Side-chain changes in a minibinder against an N-acetyltransferase

A loop tyrosine, neighbored by a tryptophan and two histidines, marks the chosen site on 2,3,4,5-tetrahydropyridine-2,6-dicarboxylate N-acetyltransferase. A 91-residue minibinder faces this surface with its third and fourth helices.

Target sequence: MGKNYVDIENDQGATLRYRKHANGRGLVAHGAKVHPKAHIEAGAYIEPGARIGAGATIARGAWIEPDAVIGEGAHIDAHAHIGQGAAIGDNAHVGVRTEVGAGARIVRGARIGDDETVAAGLTVATNPKGLWLAA

Starting binder sequence: DPFVAFAKKVLGLSPENTAKVAKDVADLREKGMDRLISDMGWDLIMAKKADTLEAKKDGVRLMIKRLQFAQKLNPGKVNANGMISAFRELA

Predicted complex (target, then binder):
């Protein structure tokens, strides 16, 4: 039986170890905390220090950068990028190919559409219609 | 090849690096790895949209990561060292 992890070298020469997540087969770096009931699709990457809550869904091609926090039940759609240390609130939705900048905060329940860019450090709050707003 | 043309345009690949990318893409398509190429196509779309050079480099780094995983998960079948080399010049 072969190893259940993959080691790759980053651009600074350090070796990073990833394992397939049981629910969805996405790759989770050593040092990330992913709830067993989070669904991480194949082709998604969870980087060191990231935290993924129960029931969150991370779709194919998505990239969850170091130290990002994905709340319970949040939905990160295909090829979305969640920047270093960004926080996605519980049940929030981030659309396909959307970039959430480093340290940005998406409040719980907020819905960010497809092909959007949320500036680094920006806080997005939901009004009653689910529109996102700058802090 | 549409991916190769797009990568050359978006990333400004040299003729030498375009050739490396073209060779490896042809090999990947022959080996049934079209999904990998499609995923990298979306990475290029994100890189094209990037506001800063650093954000564009993030797209390149993600493509390298996808290729590295494909090689490690398919030993002896996938060889994308030419593409990785070409993309690393930009990251």
């Amino acid at each position: 039986m072969g190893k259940n992890y993959v080691d790759i070298e980053n651009d600074q020469g350090a070796t990073l170890r990833y394992r397939k997540h049981a629910n969805g087969r996405g790759l989770v770096a050593h040092g990330a905390k992913v709830h067993p009931k989070a669904h991480i699709e194949a082709g998604a990457y969870i980087e060191p220090g990231a935290r993924i809550g129960a029931g969150a869904t991370i779709a194919r091609g998505a990239w969850i950068e170091p130290d990002a926090v994905i709340g319970e039940g949040a939905h990160i759609d295909a090829h979305a990028h969640i920047g270093q240390g960004a926080a996605i609130g519980d049940n929030a939705h981030v659309g396909v190919r959307t970039e959430v900048g480093a340290g940005a905060r998406i409040v719980r329940g907020a819905r960010i559409g497809d092909d959007e860019t949320v500036a680094a450090g920006l806080t997005v709050a939901t009004n009653p219609k689910g529109l996102w707003l700058a802090a | 090849d549409p991916f190769v043309a797009f990568a050359k345009k978006v990333l400004g690949l040299s003729p030498e690096n375009t050739a490396k990318v073209a060779k490896d893409v042809a090999d990947l398509r022959e080996k049934g790895m079209d999904r990998l190429i499609s995923d990298m196509g979306w990475d290029l779309i994100m890189a094209k949209k990037a506001d800063t050079l650093e954000a564009k480099k993030d797209g390149v780094r993600l493509m390298i990561k996808r290729l590295q995983f494909a090689q490690k998960l398919n030993p002896g079948k996938v060889n994308a060292n030419g593409m990785i080399s070409a993309f690393r010049e930009l990251a």

Binder helix 4 lies across that tyrosine, target Tyr45, while helix 3 meets the target loops bearing Arg60, His79 and Arg97. All structures and effects described here come from calculation, with no laboratory measurement. Each candidate is made from, and compared with, the parent sequence, meaning the best binder design so far.

1. What happens when R35Q in helix 3 is combined with K65I in helix 4? Prediction: The modelled interface deteriorates, and no reliable placement emerges. In the parent sequence, Arg35 lies against the like-charged target Arg60, while Lys65 rests on target Tyr45, hydrogen-bonds to Tyr18 and forms a salt bridge with Glu47. Isoleucine cannot make those polar links, which may outweigh any relief from repulsion.

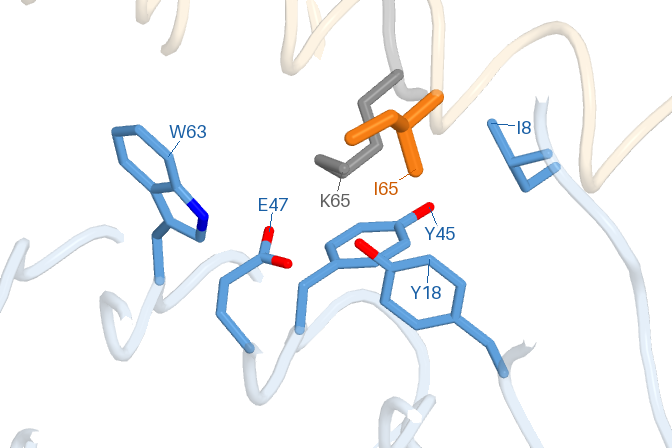
K65I is shown near target Tyr18, Tyr45 and Glu47, with the old side chain gray, the new one orange and target residues blue. The close-ups each come from a single predicted structure, whose polar contacts are dashed; some don't hold up in repeat predictions, and the text doesn't count them.

2. How does F69T in helix 4 fare? Prediction: Predicted affinity increases greatly, and the change is carried forward. Phe69 touches target Val6, Ile8, Tyr18, Leu27 and Tyr45; threonine trades that packing for a hydrogen bond to Tyr45. Elsewhere, binder Lys49 gains a hydrogen bond to the backbone of target Arg97, and binder Asp39 loses one to target His79. A smaller, polar side chain may let the helix settle more comfortably.

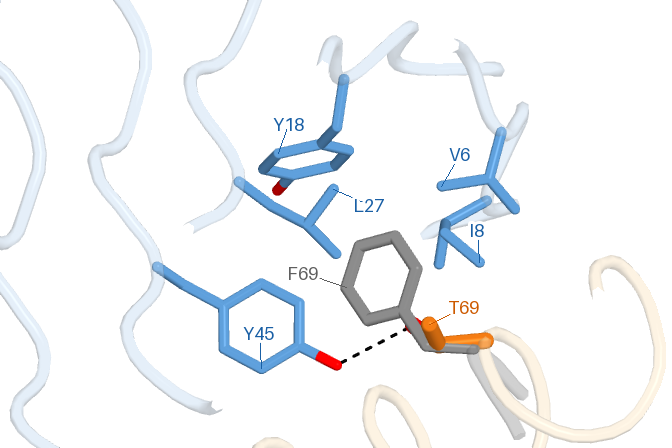
F69T is shown among target Val6, Ile8, Tyr18, Leu27 and Tyr45.

3. What follows from placing threonine in both helices, with D39T and R66T? Prediction: The candidate is strongly disfavored by the calculation, and its position is uncertain. Binder Asp39 ordinarily pairs with target Arg60, while binder Arg66 hydrogen-bonds to the target backbone at Gly43 and Gly61. Threonine lacks the charge of the first and the reach of the second, so either change could be responsible.

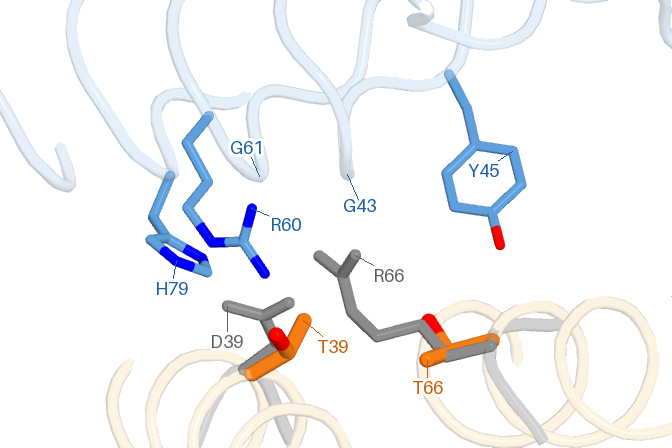
R66T and D39T are laid onto the parent's pose near target Gly43, Arg60 and Gly61.

4. How do W42D in helix 3 and T69S in helix 4 compare with the parent sequence? Prediction: Predicted affinity decreases sharply, with no dependable model of the complex. The changes remove the binder ring that rests on target His79 and Arg97 and trim a methyl group from the residue bonded to target Tyr45. Serine retains a hydroxyl, but its effect cannot be separated from that of aspartate.

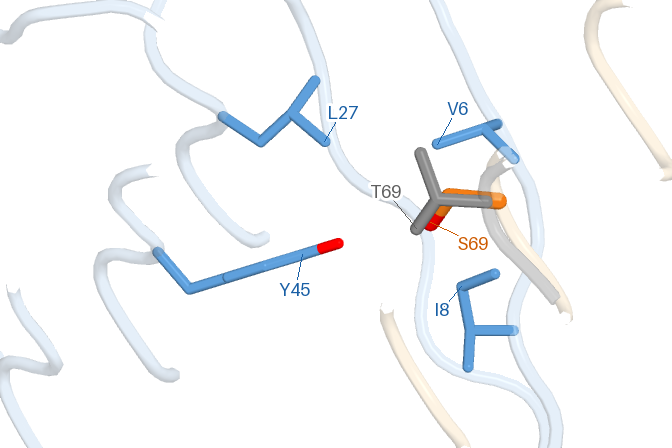
T69S is overlaid on the parent's pose beside target Val6, Ile8, Leu27 and Tyr45.

5. What does an aromatic ring do in helix 4, through Q68F? Prediction: The calculation finds little difference, so glutamine stays. Binder Gln68 touches target Ile8 and hydrogen-bonds to the backbone of Glu9, whereas phenylalanine simply leans on Glu9. Binder Thr69 gains contact with target Ile8, and binder Leu73 leaves target Lys20. These gains and losses appear to cancel.

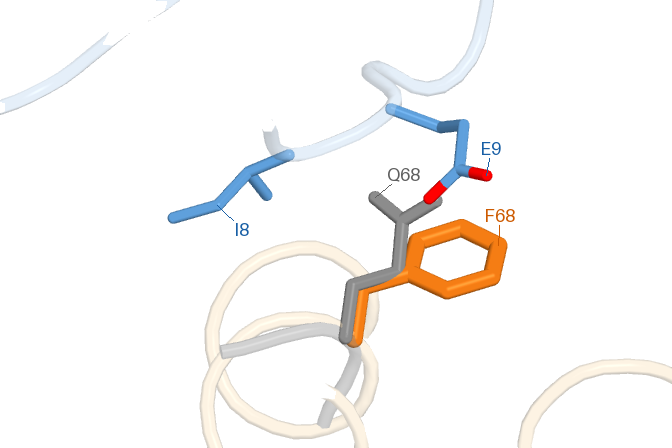
Q68F is shown beside target Ile8 and Glu9.

6. What if W42D is paired with L62Y in helix 4? Prediction: The modelled interface deteriorates markedly. Binder Asp42 hydrogen-bonds to target His79 and replaces tryptophan's packing on Arg97 with a salt bridge. Binder Tyr62 keeps leucine's contact with target Trp63, loses Tyr45, reaches His81 and hydrogen-bonds to Glu65. Binder Arg66 also leaves target Tyr45. Lost packing on that ring may matter, but with so many new polar links, the contacts do not readily explain the result.

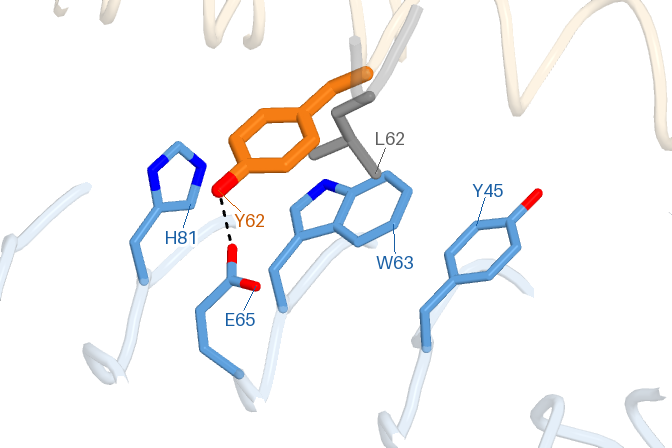
L62Y is shown with target Tyr45, Trp63, Glu65 and His81.

7. How does the binder respond to E30K in helix 2 and D39N in helix 3? Prediction: Predicted affinity decreases steeply, and the binder cannot be placed reliably. Its Glu30 has no lasting target contact, whereas its Asp39 pairs with target Arg60 and touches His79. Neutralizing that aspartate is a plausible cause, although the charge reversal in helix 2 could act indirectly.

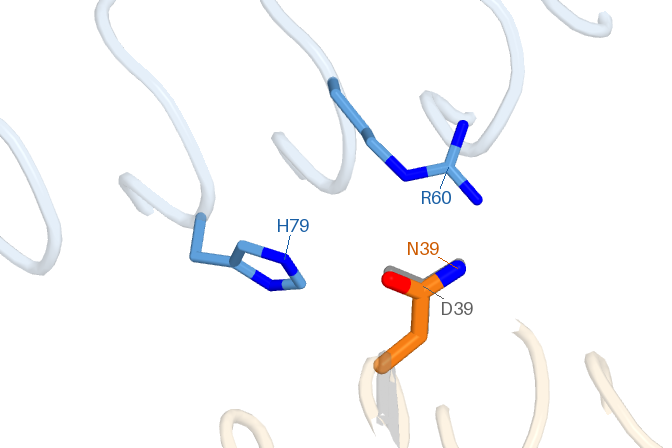
D39N is superimposed on the parent's pose next to target Arg60 and His79.

8. What is the effect of K65Y alone? Prediction: This single change is heavily disfavored by the calculation and leaves the binding geometry unresolved. Tyrosine can pack and hydrogen-bond, but it cannot replace lysine's salt bridge with target Glu47. The space beside target Tyr18 and Tyr45 seems to suit a slender, flexible chain with a positive tip.

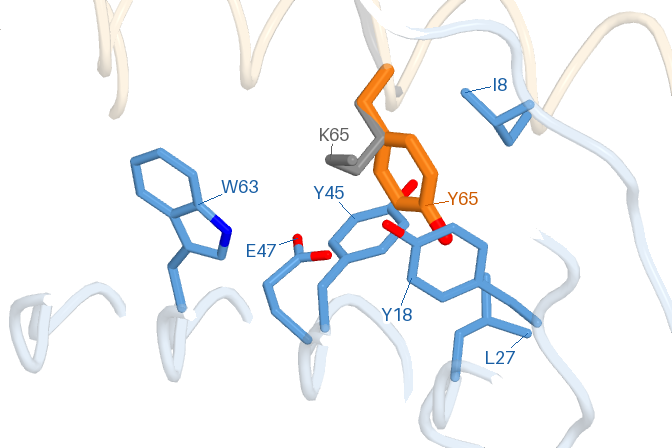
K65Y is laid onto the parent's pose among target Tyr18, Tyr45, Glu47 and Trp63.

9. Where does a candidate with D39S and K65H rank? Prediction: Far below the parent sequence, as the modelled interface deteriorates and no trustworthy arrangement is found. Serine is neutral and histidine mostly so, which probably forfeits the salt bridges to target Arg60 and Glu47. The share of each change is unknown.

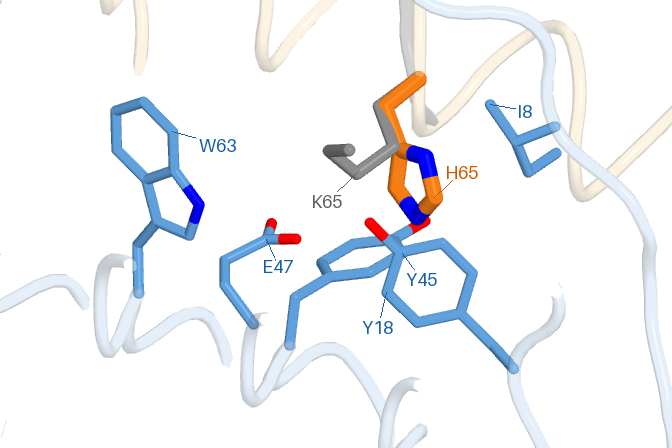
K65H is overlaid on the parent's pose near target Tyr18, Tyr45 and Glu47.

10. What comes of K49D in helix 3 together with K65F? Prediction: Predicted affinity decreases greatly, and the model is too uncertain to show new contacts. Binder Lys49 normally links to target Asp115 and the backbone of Arg97, so aspartate there would set like charges face to face. Phenylalanine at binder position 65, meanwhile, offers no polar group to target Tyr18 or Glu47.

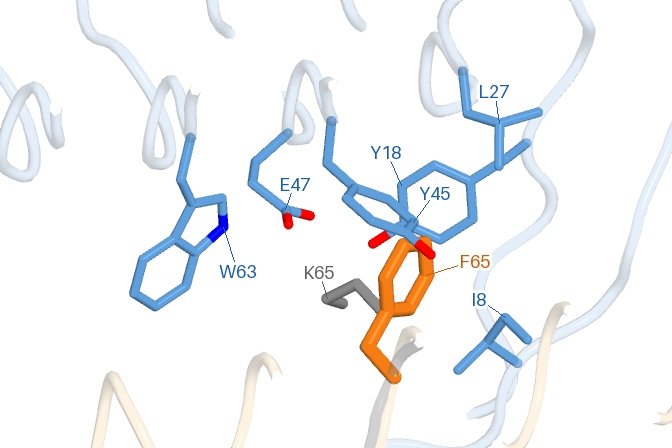
K65F is superimposed on the parent's pose beside target Tyr18, Tyr45 and Glu47.

11. How do two tyrosines, W42Y and R66Y, affect the interface? Prediction: The pair is strongly disfavored by the calculation. Binder Tyr42 keeps tryptophan's contact with target His79 but loses Arg97. Binder Tyr66 still rests on target Tyr45 and bonds to the backbone of Gly61, but lacks arginine's bond to Gly43. A lone hydroxyl may bridge these loops less well than a branched guanidinium group, though both changes could contribute.

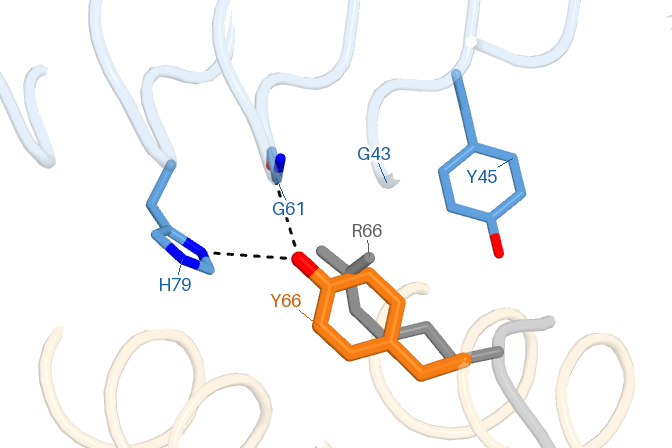
R66Y is shown with target Gly43, Tyr45, Gly61 and His79.

12. What does A55N in helix 4 do? Prediction: Predicted affinity is essentially unchanged, and alanine is retained. Binder Ala55 only grazes target Glu99, while asparagine reaches far enough to hydrogen-bond to it. The new bond may merely repay the cost of taking both groups away from water.

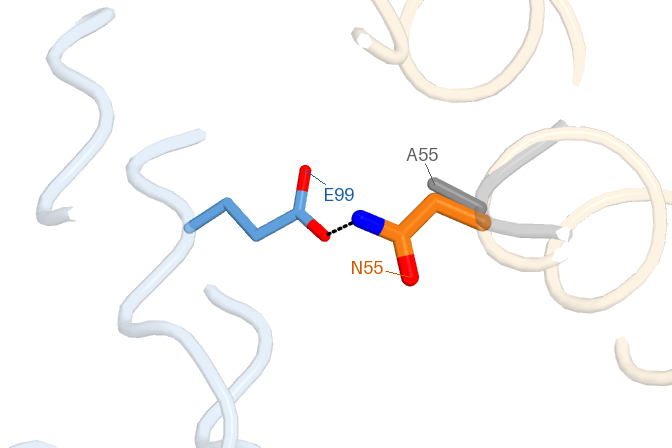
A55N is shown next to target Glu99.

13. What results from R35L and W42N, both in helix 3? Prediction: The modelled interface improves, and both changes enter the parent sequence. Leucine keeps the contact with target Arg60 without arginine's repelling charge. Asparagine hydrogen-bonds to target His79 and Arg97, against which tryptophan only packs. Binder Ile45 and Met46 gain contacts with target Arg97 and Glu99, respectively, while binder Arg66 slips off target Tyr45. Reduced repulsion and better polar pairing are both plausible reasons, and neither is isolated.

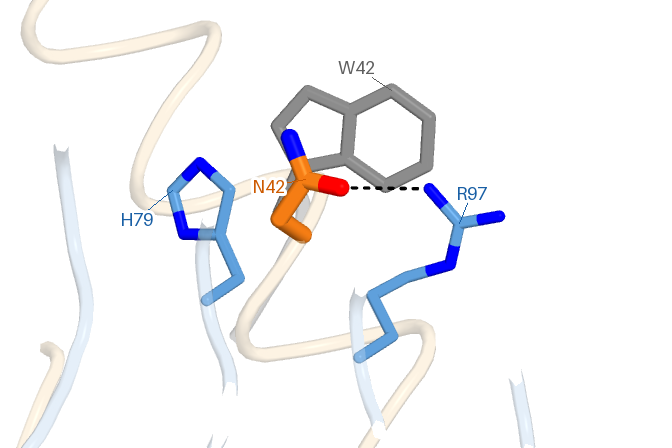
W42N is shown beside target His79 and Arg97.

14. How does K72T in helix 4 compare? Prediction: The modelled interface holds about level, so the change is not kept. Threonine preserves lysine's contact with target Val6 but drops its hydrogen bond to the backbone of Asp7. New contacts may compensate, since binder Lys65 gains links to target Ile8 and Tyr45, and binder Leu73 meets target Val6.

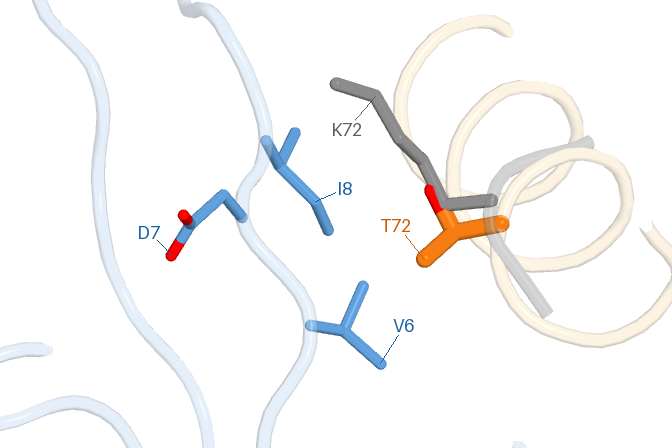
K72T is shown along target Val6, Asp7 and Ile8.

15. What happens with R61K and L73H, both in helix 4? Prediction: Predicted affinity decreases substantially, and no convincing bound arrangement remains. In the parent sequence, Arg61 forms a salt bridge with target Asp11, and Leu73 lies against target Lys20. Lysine keeps the charge with less reach, while histidine puts a polar ring in place of a hydrocarbon chain. Either could disturb the fit.

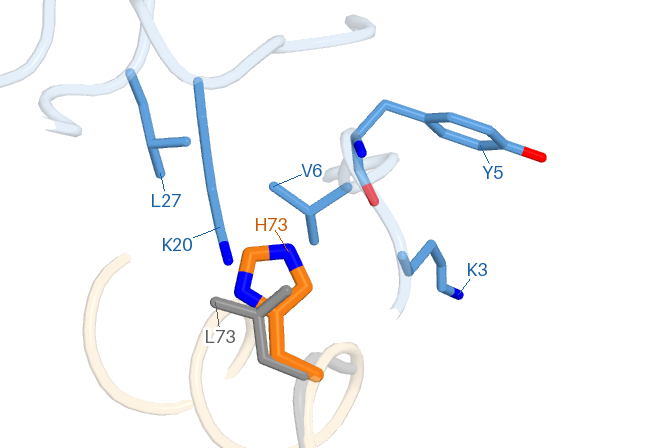
L73H is laid onto the parent's pose near target Lys3, Val6 and Lys20.

16. How does L35R fare alongside Q68G? Prediction: The combination is disfavored by a wide margin in the calculation, and its docking is uncertain. Arginine returns a positive charge to the neighborhood of target Arg60. Glycine removes the side chain that touches target Ile8 and may loosen helix 4, so the earlier tolerance of phenylalanine at that position need not extend to it.

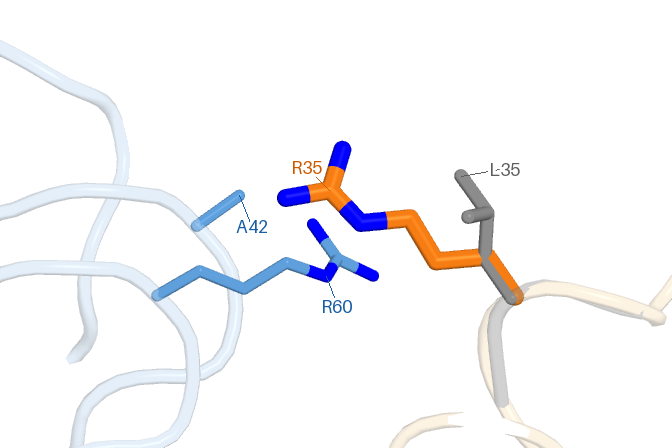
L35R is overlaid on the parent's pose beside target Ala42 and Arg60.

17. What is the effect of G59Y and K72Q in helix 4? Prediction: Predicted affinity increases, and both changes are carried forward. Binder Gly59 has no consistent partner, whereas tyrosine packs against target Trp63 and His81 and hydrogen-bonds to the latter. Binder Gln72 keeps lysine's links to target Val6 and Asp7, adds packing on Asp7 and hydrogen-bonds to Lys3. Binder Lys65 also gains contacts, while binder Met46 loses target His81 and Glu99. Filling empty space and removing a positive charge near target Lys3 may both help.

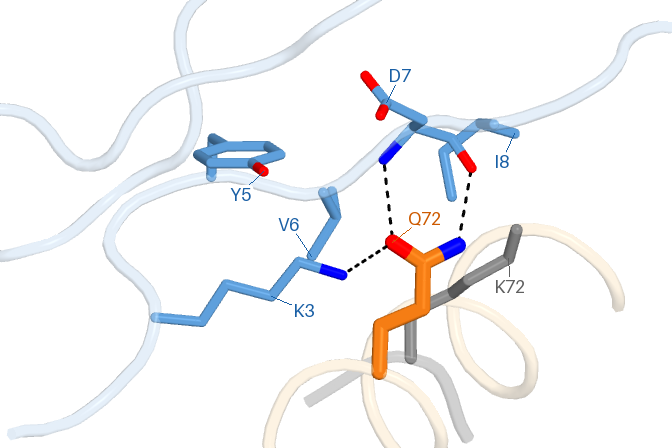
K72Q is shown with target Lys3, Val6 and Asp7.

18. What do Y59H and R66F do together in helix 4? Prediction: The modelled interface deteriorates, leaving the parent sequence in place. Histidine still touches target His81 and finds a hydrogen bond to Glu99, but loses tyrosine's bond to His81 and its contact with Trp63. Phenylalanine stays on target Tyr45 without arginine's bonds to the Gly43 and Gly61 backbone. Losses at either position could account for the decline.

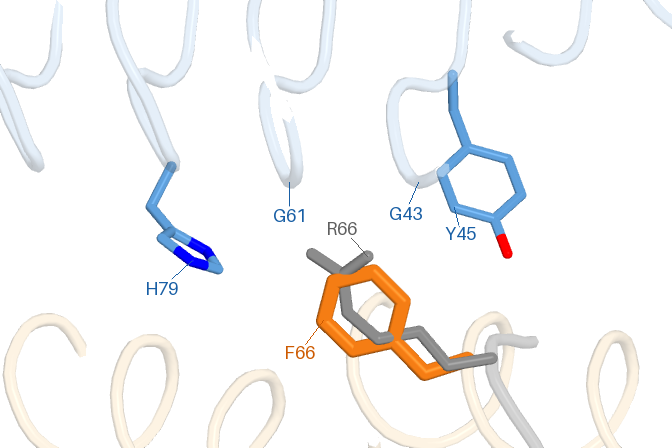
R66F is shown near target Gly43, Tyr45 and Gly61.

The best design overall is candidate 17, which carries R35L, W42N, G59Y, F69T and K72Q. The calculation favors it strongly over the start and models its interface with confidence.

Final binder sequence: DPFVAFAKKVLGLSPENTAKVAKDVADLREKGMDLLISDMGNDLIMAKKADTLEAKKDYVRLMIKRLQTAQQLNPGKVNANGMISAFRELA

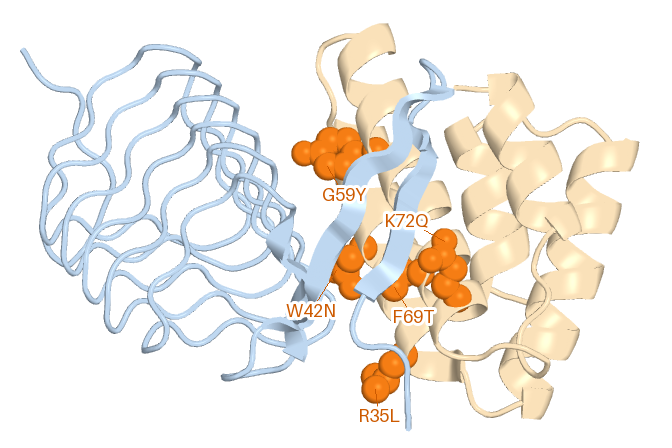
The final complex is shown with the target pale blue, the binder pale orange and side chains that differ from the start as orange spheres.

On binder helix 4, the predictions favor a small, hydrogen-bonding threonine over phenylalanine at position 69, facing target Tyr45, and a lysine at position 65, reaching target Tyr18 and Glu47. Single changes support both preferences. Paired changes suggest keeping binder Arg66 for the target's glycine backbones, Leu62 for its aromatic rings, Arg61 for its Asp11 and Leu73 for packing nearby. They also support binder Tyr59 against target Trp63 and His81, together with a neutral binder Gln72 near target Lys3.

On binder helix 3, where all the evidence comes from paired changes, the predictions favor nonpolar Leu35 and acidic Asp39 beside target Arg60. They also prefer the small amide of binder Asn42 between target His79 and Arg97, and the positive charge of binder Lys49 opposite target Asp115.

Binder positions 55 and 68 accept asparagine and phenylalanine, respectively, without computed benefit. The favored designs avoid like charges across the interface, the loss of established salt bridges, and aromatic rings at binder positions 62, 65, 66 and 69, around target Tyr45.